Substitutions in a nanobody against collagen type VIII alpha 2

Target, collagen type VIII alpha 2 (Falco peregrinus): MYHHLQFLLFICFSLFNGSSPESSTEIKEISSNIKKLTDTFVGSCSSSKHDYLSLERRLTDLENRLNGHSPLGQTVFFNAYSSNALICDSGCNVTYTQTFGDSHSALDVQTGIFECPRSGHYFFQFHALVESGHEARVIILVNDVPTLYMYDKDHAKYNWRYSMISQSLIYAIHRGDKVVVRLHKGALKGGGSHAFTSFVGMLVQENDDGINKSKSPKSLFK

Starting nanobody, numbered sequentially: QVQLVESGGGSVQAGGSLRLSCAASGNINDNMLFGWFRQGPGKEREGVASIYDAMEFTYYTDSVKGRFTISQDNAKNTIYLQMNSLKPEDTAMYFCAGQYLGRFSRVRWSEMDYWGRGTQVTVSS

Structure prediction before any mutation:
């Protein structure tokens, strides 16, 4: 491009130094040809600018995908704890008093509901201590569909024992899906400075919203 | 192995009732989750209700809550679905299904271990 401008200047300089046009017709012809060359040059620059802008958009899109995949803000995790006791006869959501991280503010500690911010396979883990002399029956639900059961029914026979219930789950969920832990029946130990109840979640592999729809609990229960 | 045989299907007017039965035989234990599924004309199979007796827990899809009741009679190894206030949209082939949860107690709703042959329910307007 720099050489084309120099060439145009060279042509104009040669016309002024080498000869005078004989008539206004020759001046008009030269002006028309200069305009045609200028329009062609601008057209070539516009086409090259289009290609450059297209490539820049593609690079920006790739960079946005990489940043969405790579940085800590792109992964999803939460780590929630409760120091509260919970006693329930007919189903109560487990709620939490503390978090040690919630990358997308996706867990509502007051309702106990995790709303999935990105589709994918998630690791979930729940731990709780069963209250002495009580049972505990705990369910992990996805969009209110029961997905994982945990229980210790025989613990109610022993007032001097504590029993930990825990289970983990890797599960495909979609953006907007709601995950909650529910105490169906029994008692979870809490109180004071001890946080015996914990719920952890982490995105393991991000997926498109359409992947594995047939395996989602929501797709089976409408 | 477990075998599931449904019965009690038929035709009924809208607002009527039917009771489906699922006779379970074979190697049954209290870690079995049982469920009812249905498939309407031109539709994908969907879950209706489930019962997990080990936890005394029942679950219903939203469209049948308050109208359908799942229950289990362990003496007869039979699972029931009481269907009340039936609607034309309840018309479907109804399947009994079972899953052994084992030590992990994780439900694989799309991969039930055992299926019955189905029983037709038709609700006319």
């Amino acid at each position: 491009m720099y050489h084309h401008l120099q060439f145009l200047l060279f042509i104009c300089f040669s016309l002024f130094n080498g000869s005078s046009p004989e008539s206004s017709t020759e001046i008009k012809e030269i002006s028309s040809n200069i305009k045609k060359l200028t329009d062609t040059f601008v057209g070539s620059c516009s086409s090259s600018k289009h290609d450059y802008l297209s490539l820049e958009r593609r690079l920006t899109d790739l960079e946005n995908r990489l940043n969405g995949h790579s940085p800590l803000g792109q992964t999803v995790f939460f780590n929630a704890y409760s120091s509260n006791a919970l006693i329930c006869d007919s189903g109560c959501n487990v709620t939490y008093t503390q978090t040690f991280g919630d990358s997308h503010s996706a867990l509502d500690v007051q309702t106990g509901i995790f709303e999935c911010p990105r589709s994918g396979h998630y690791f979930f883990q729940f731990h709780a201590l069963v209250e002495s002399g009580h049972e505990a029956r705990v369910i992990i639900l996805v969009n209110d569909v029961p997905t994982l059961y945990m229980y210790d029914k025989d613990h109610a026979k022993y007032n001097w024992r504590y029993s930990m219930i825990s289970q983990s789950l890797i599960y495909a969920i979609h953006r907007g899906d709601k995950v909650v832990v529910r105490l169906h029946k029994g008692a979870l130990k809490g109180g004071g400075s001890h946080a015996f109840t914990s719920f952890v979640g982490m995105l393991v592999q991000e997926n498109d919203d359409g992947i594995n729809k047939s395996k989602s609990p929501k797709s089976l229960f409408k | 192995q477990v075998q599931l045989v449904e019965s009690g299907g038929g035709s009924v007017q809208a607002g009527g009732s039917l009771r489906l039965s699922c006779a379970a035989s074979g190697n049954i234990n209290d870690n079995m989750l049982f469920g009812w599924f249905r498939q309407g004309p031109g539709k994908e199979r969907e879950g209706v209700a489930s019962i997990y007796d080990a936890m005394e827990f029942t679950y219903y899809t939203d469209s049948v809550k308050g109208r359908f009741t799942i229950s289990q009679d362990n003496a007869k190894n039979t699972i029931y679905l009481q269907m009340n206030s039936l609607k034309p949209e309840d018309t479907a082939m109804y399947f009994c299904a079972g899953q052994y949860l084992g030590r992990f107690s994780r439900v694989r709703w799309s991969e039930m271990d055992y299926w019955g042959r189905g029983t037709q329910v038709t609700v006319s307007s």

All structures and binding effects here were computed, not measured, and may be mistaken.

1. The first variant carried E56Q and S105D. In the starting nanobody, the initial reference, CDR2 residue E56 formed a salt bridge with target R137, and CDR3 residue S105 paired backbones with target Y149. The substitutions appeared to leave predicted affinity far lower. No reliable binding pose emerged; removing the charge pair or placing a carboxylate against an aromatic ring could have been responsible.

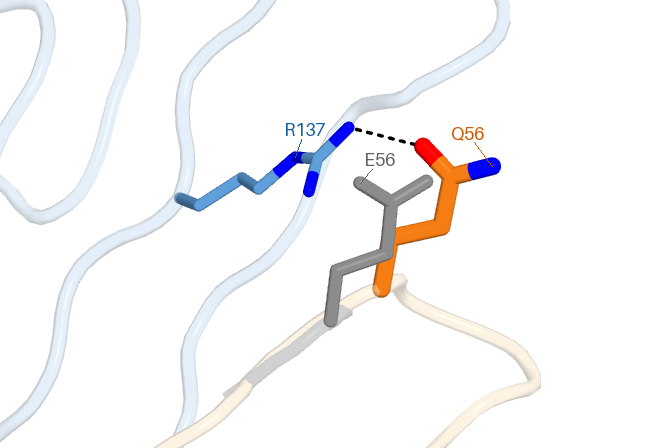
E56Q beside target R137, with the old side chain gray, the new one orange and the target blue. Only one of the repeated predictions is pictured each time, with dashes for its possible hydrogen bonds; the description keeps to bonds found in a majority of the models.

2. F57Y altered a CDR2 ring lying against target I139, P146, Y149 and H184, while S110G altered a CDR3 residue that grazed target L220. Swapped into the reference, they boosted predicted binding and were kept. Y57 retained the ring's contacts, and G110 formed a backbone hydrogen bond with target K222. Framework residues F37 and E44 also engaged K222, and G47 moved its backbone bond from target L220 to F221. Glycine's flexibility may have helped the target's tail settle.

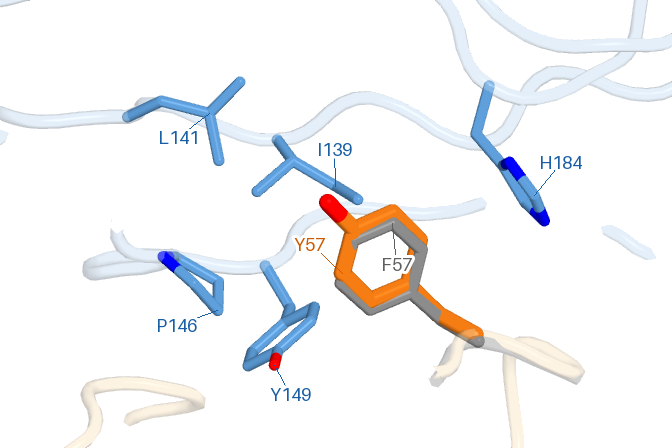
F57Y among target I139, L141, P146, Y149 and H184.

3. A54V was paired with W109L. The backbone of A54 in CDR2 bonded to target K153, while W109 in CDR3 contacted target V145, L220 and F221 and hydrogen-bonded to the P146 backbone. Modelled binding worsened sharply, so the reference stood. V54 added contact with target Y151, but L109, touching P146 and F221, lost the hydrogen bond, and framework contacts with the tail fell away. Leucine probably could not replace the broad indole and its donor nitrogen.

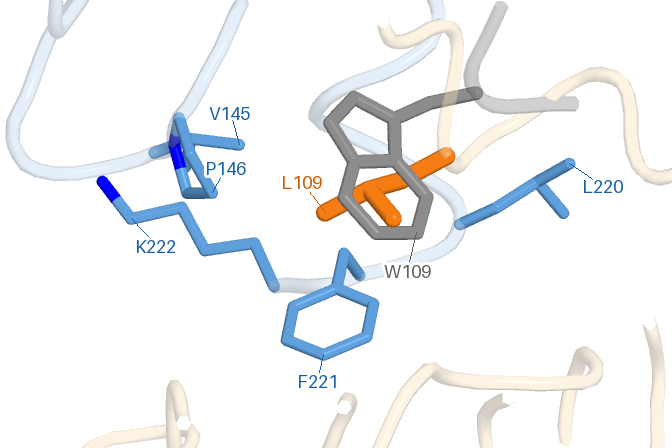
W109L with target V145, P146, L220, F221 and K222.

4. Next came D30E in CDR1 and Y52F in CDR2. D30 had no stable partner, and Y52 rested on target Y149. The affinity prediction went up, and this variant became the reference. E30 formed a salt bridge with target K153, plausibly through its longer reach, while F52 held the Y149 contact without a hydroxyl.

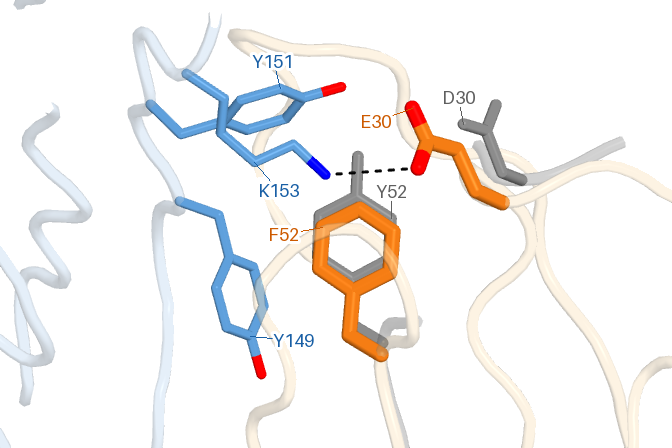
Y52F and D30E near target Y149, Y151 and K153.

5. Y57F restored the original ring facing target I139, P146, Y149 and H184, and F104N replaced a CDR3 residue touching target M150 and Q167. Modelled in complex, the variant seemed about equal as a binder and was not adopted. F57 kept the same partners, while N104 lay against M150 and Q167 and preserved the backbone bond to Q167. Neither the hydroxyl at 57 nor the ring at 104 appeared essential.

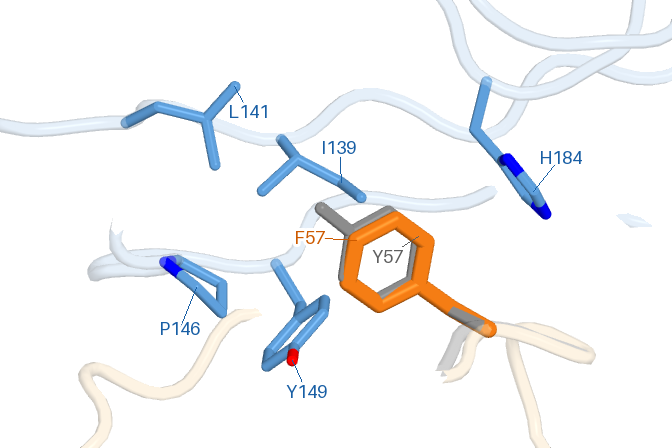
Y57F among target I139, L141, P146, Y149 and H184.

6. Y57S removed that same ring, alongside G102R at a CDR3 position with no lasting target contact. The pair seemed to leave predicted affinity lower and was dropped. S57 reached only target H184, and R102 found no steady partner. Lost packing against target I139, P146 and Y149 was the likely cost.

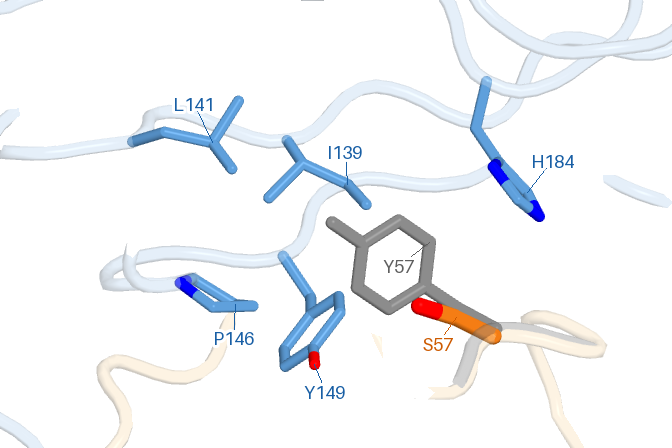
Y57S with target I139, L141, P146, Y149 and H184.

7. S50W and W109D changed neighbours of target F221: S50 in CDR2 touched it, and W109 lay against it, V145 and L220. Introduced into the reference, they severely impaired computed binding and were discarded. The complex could not be placed with confidence. Tryptophan may have crowded position 50, and aspartate would have brought charge into a hydrophobic patch.

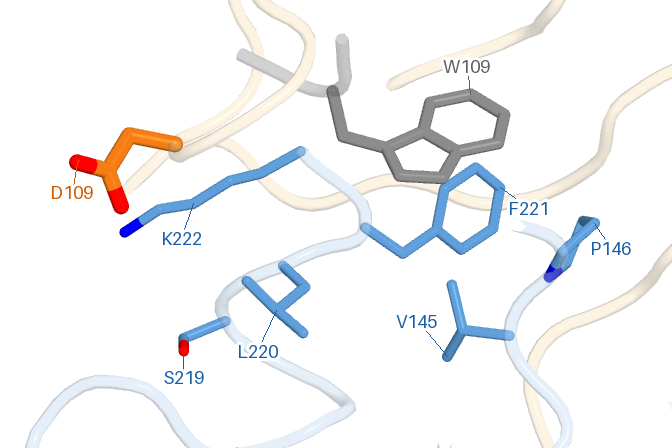
W109D overlaid on the reference pose, with target V145, P146, S219, L220, F221 and K222.

8. N31V and F52M followed. N31 in CDR1 hydrogen-bonded to target Y151, and F52 leaned on target Y149. Predicted binding worsened greatly, and neither was kept. There was no dependable pose to inspect, but valine's side chain cannot hydrogen-bond, and flexible methionine may have suited the tyrosine less than a flat ring did.

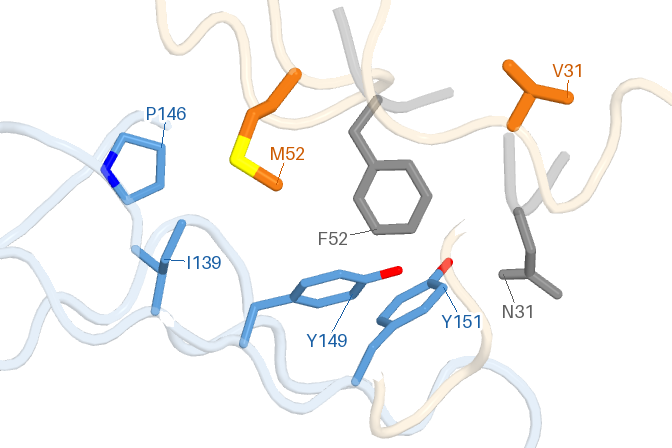
F52M and N31V near target I139, P146, Y149 and Y151.

9. R106Q and M112L both lay in CDR3. R106 bonded to the backbone of target I170 and contacted Y171, whereas M112 had no consistent target contact. The affinity prediction rose, making this the new reference. Q106 nestled against target L169 and Y171, L112 stayed unengaged, and binder V107 stopped packing against target T147. A neutral side chain may have suited this largely nonpolar patch, though the contacts did not clearly explain the gain.

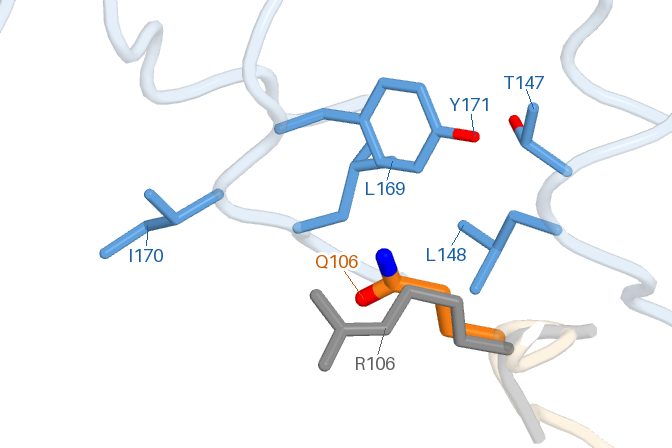
R106Q beside target T147, L148, L169, I170 and Y171.

10. E30W and S50W replaced the salt-bridge partner of target K153 and the small residue against target F221. They appeared to leave computed affinity much lower, and the reference was unchanged. With no trustworthy pose, the cause was uncertain: the charge pair was gone, and crowding at position 50 was again possible.

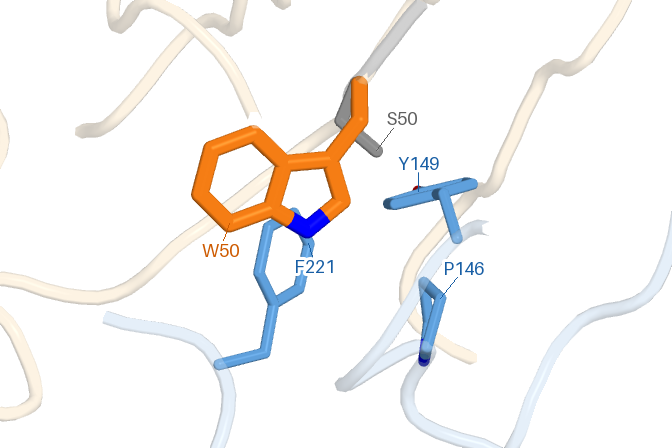
S50W overlaid on the reference pose, with target P146, Y149 and F221.

11. L33N in CDR1 was combined with Y57L. Both old residues touched target Y149, with Y57 also covering I139, P146 and H184. Placed in the reference, the substitutions greatly weakened predicted binding and were set aside. No convincing complex resulted. A polar amide and a smaller, branched side chain may have broken up the hydrophobic cover around Y149.

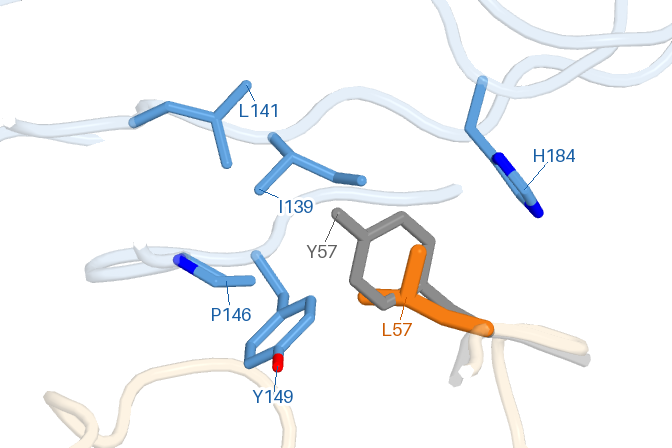
Y57L among target I139, L141, P146, Y149 and H184.

12. Y57R exchanged that ring for a cation, together with R103Q in CDR3. R103 lay against target Y151, paired backbones with it and formed a salt bridge with target D154. Modelled binding deteriorated steeply, so both were rejected. The pose was unresolved. Glutamine could not supply the salt bridge, and arginine at 57 probably matched its nonpolar surroundings poorly.

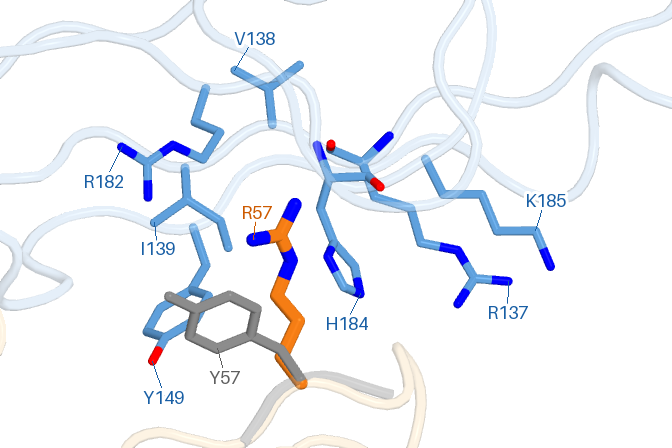
Y57R overlaid on the reference pose, with target R137, I139, Y149, R182 and H184.

13. E56W and W109L replaced the acid paired with target R137 and the indole against target V145, L220 and F221. The affinity prediction fell heavily, and the reference remained. No reliable contacts could be read. Losing either the salt bridge or the indole could have mattered, as earlier variants had suggested, but neither position was changed alone.

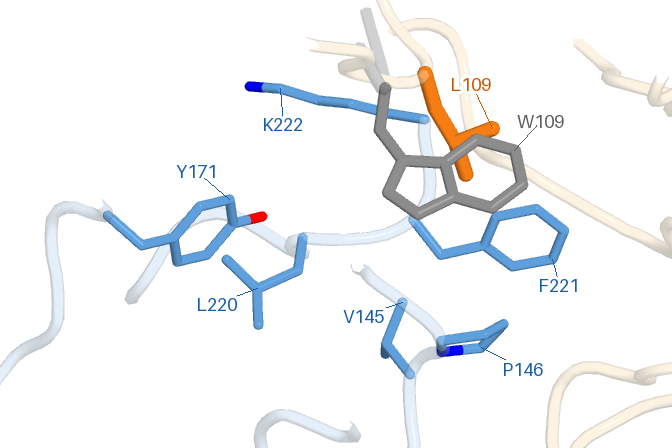
W109L overlaid on the reference pose, with target V145, P146, Y171, L220, F221 and K222.

14. L33V and S50P altered residues touching target Y149 and F221, respectively. Modelled with the target, the variant seemed a far weaker binder and was not retained. Its placement was uncertain. Valine may have been too short to reach Y149, and proline may have distorted the strand entering CDR2.

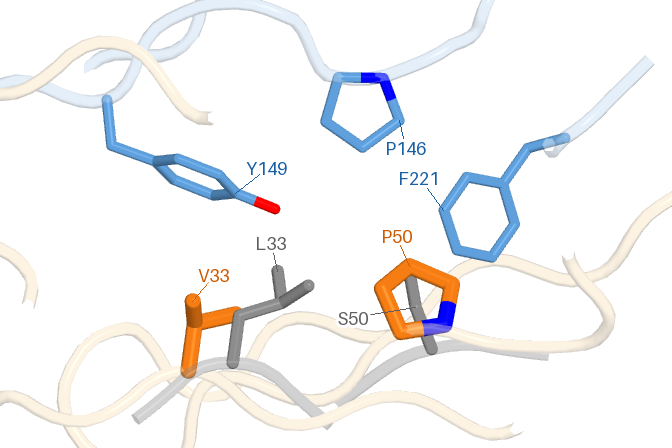
S50P and L33V near target P146, Y149 and F221.

The best design was variant 9, which carried D30E, Y52F, F57Y, R106Q, S110G and M112L and was predicted to bind far better than the start, with a confidently modelled interface.

Final sequence: QVQLVESGGGSVQAGGSLRLSCAASGNINENMLFGWFRQGPGKEREGVASIFDAMEYTYYTDSVKGRFTISQDNAKNTIYLQMNSLKPEDTAMYFCAGQYLGRFSQVRWGELDYWGRGTQVTVSS

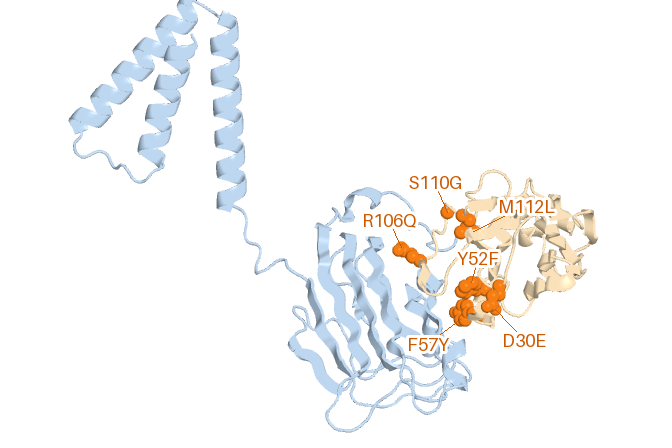
The whole final complex, with the target pale blue, the binder pale orange and side chains that differ from the start as orange spheres.

Because substitutions came in pairs, preferences at single positions remained inferences. The predictions favored hydrophobic cover around target Y149, supplied by binder L33, M55 and aromatic rings at 52 and 57, with the backbone of binder residues 103, 105 and 107 paired along the same target strand. At the target's tail, they favored a binder with tryptophan at 109, glycine at 110 and a small serine at 50. Around this core, they favored binder E30, E56 and R103 opposite target K153, R137 and D154, a hydrogen-bonding side chain at 31 and neutral glutamine at 106. They argued against variants that removed the ring at 57 or 109, shortened L33 or made it polar, put tryptophan or proline at 50, or gave up those salt bridges.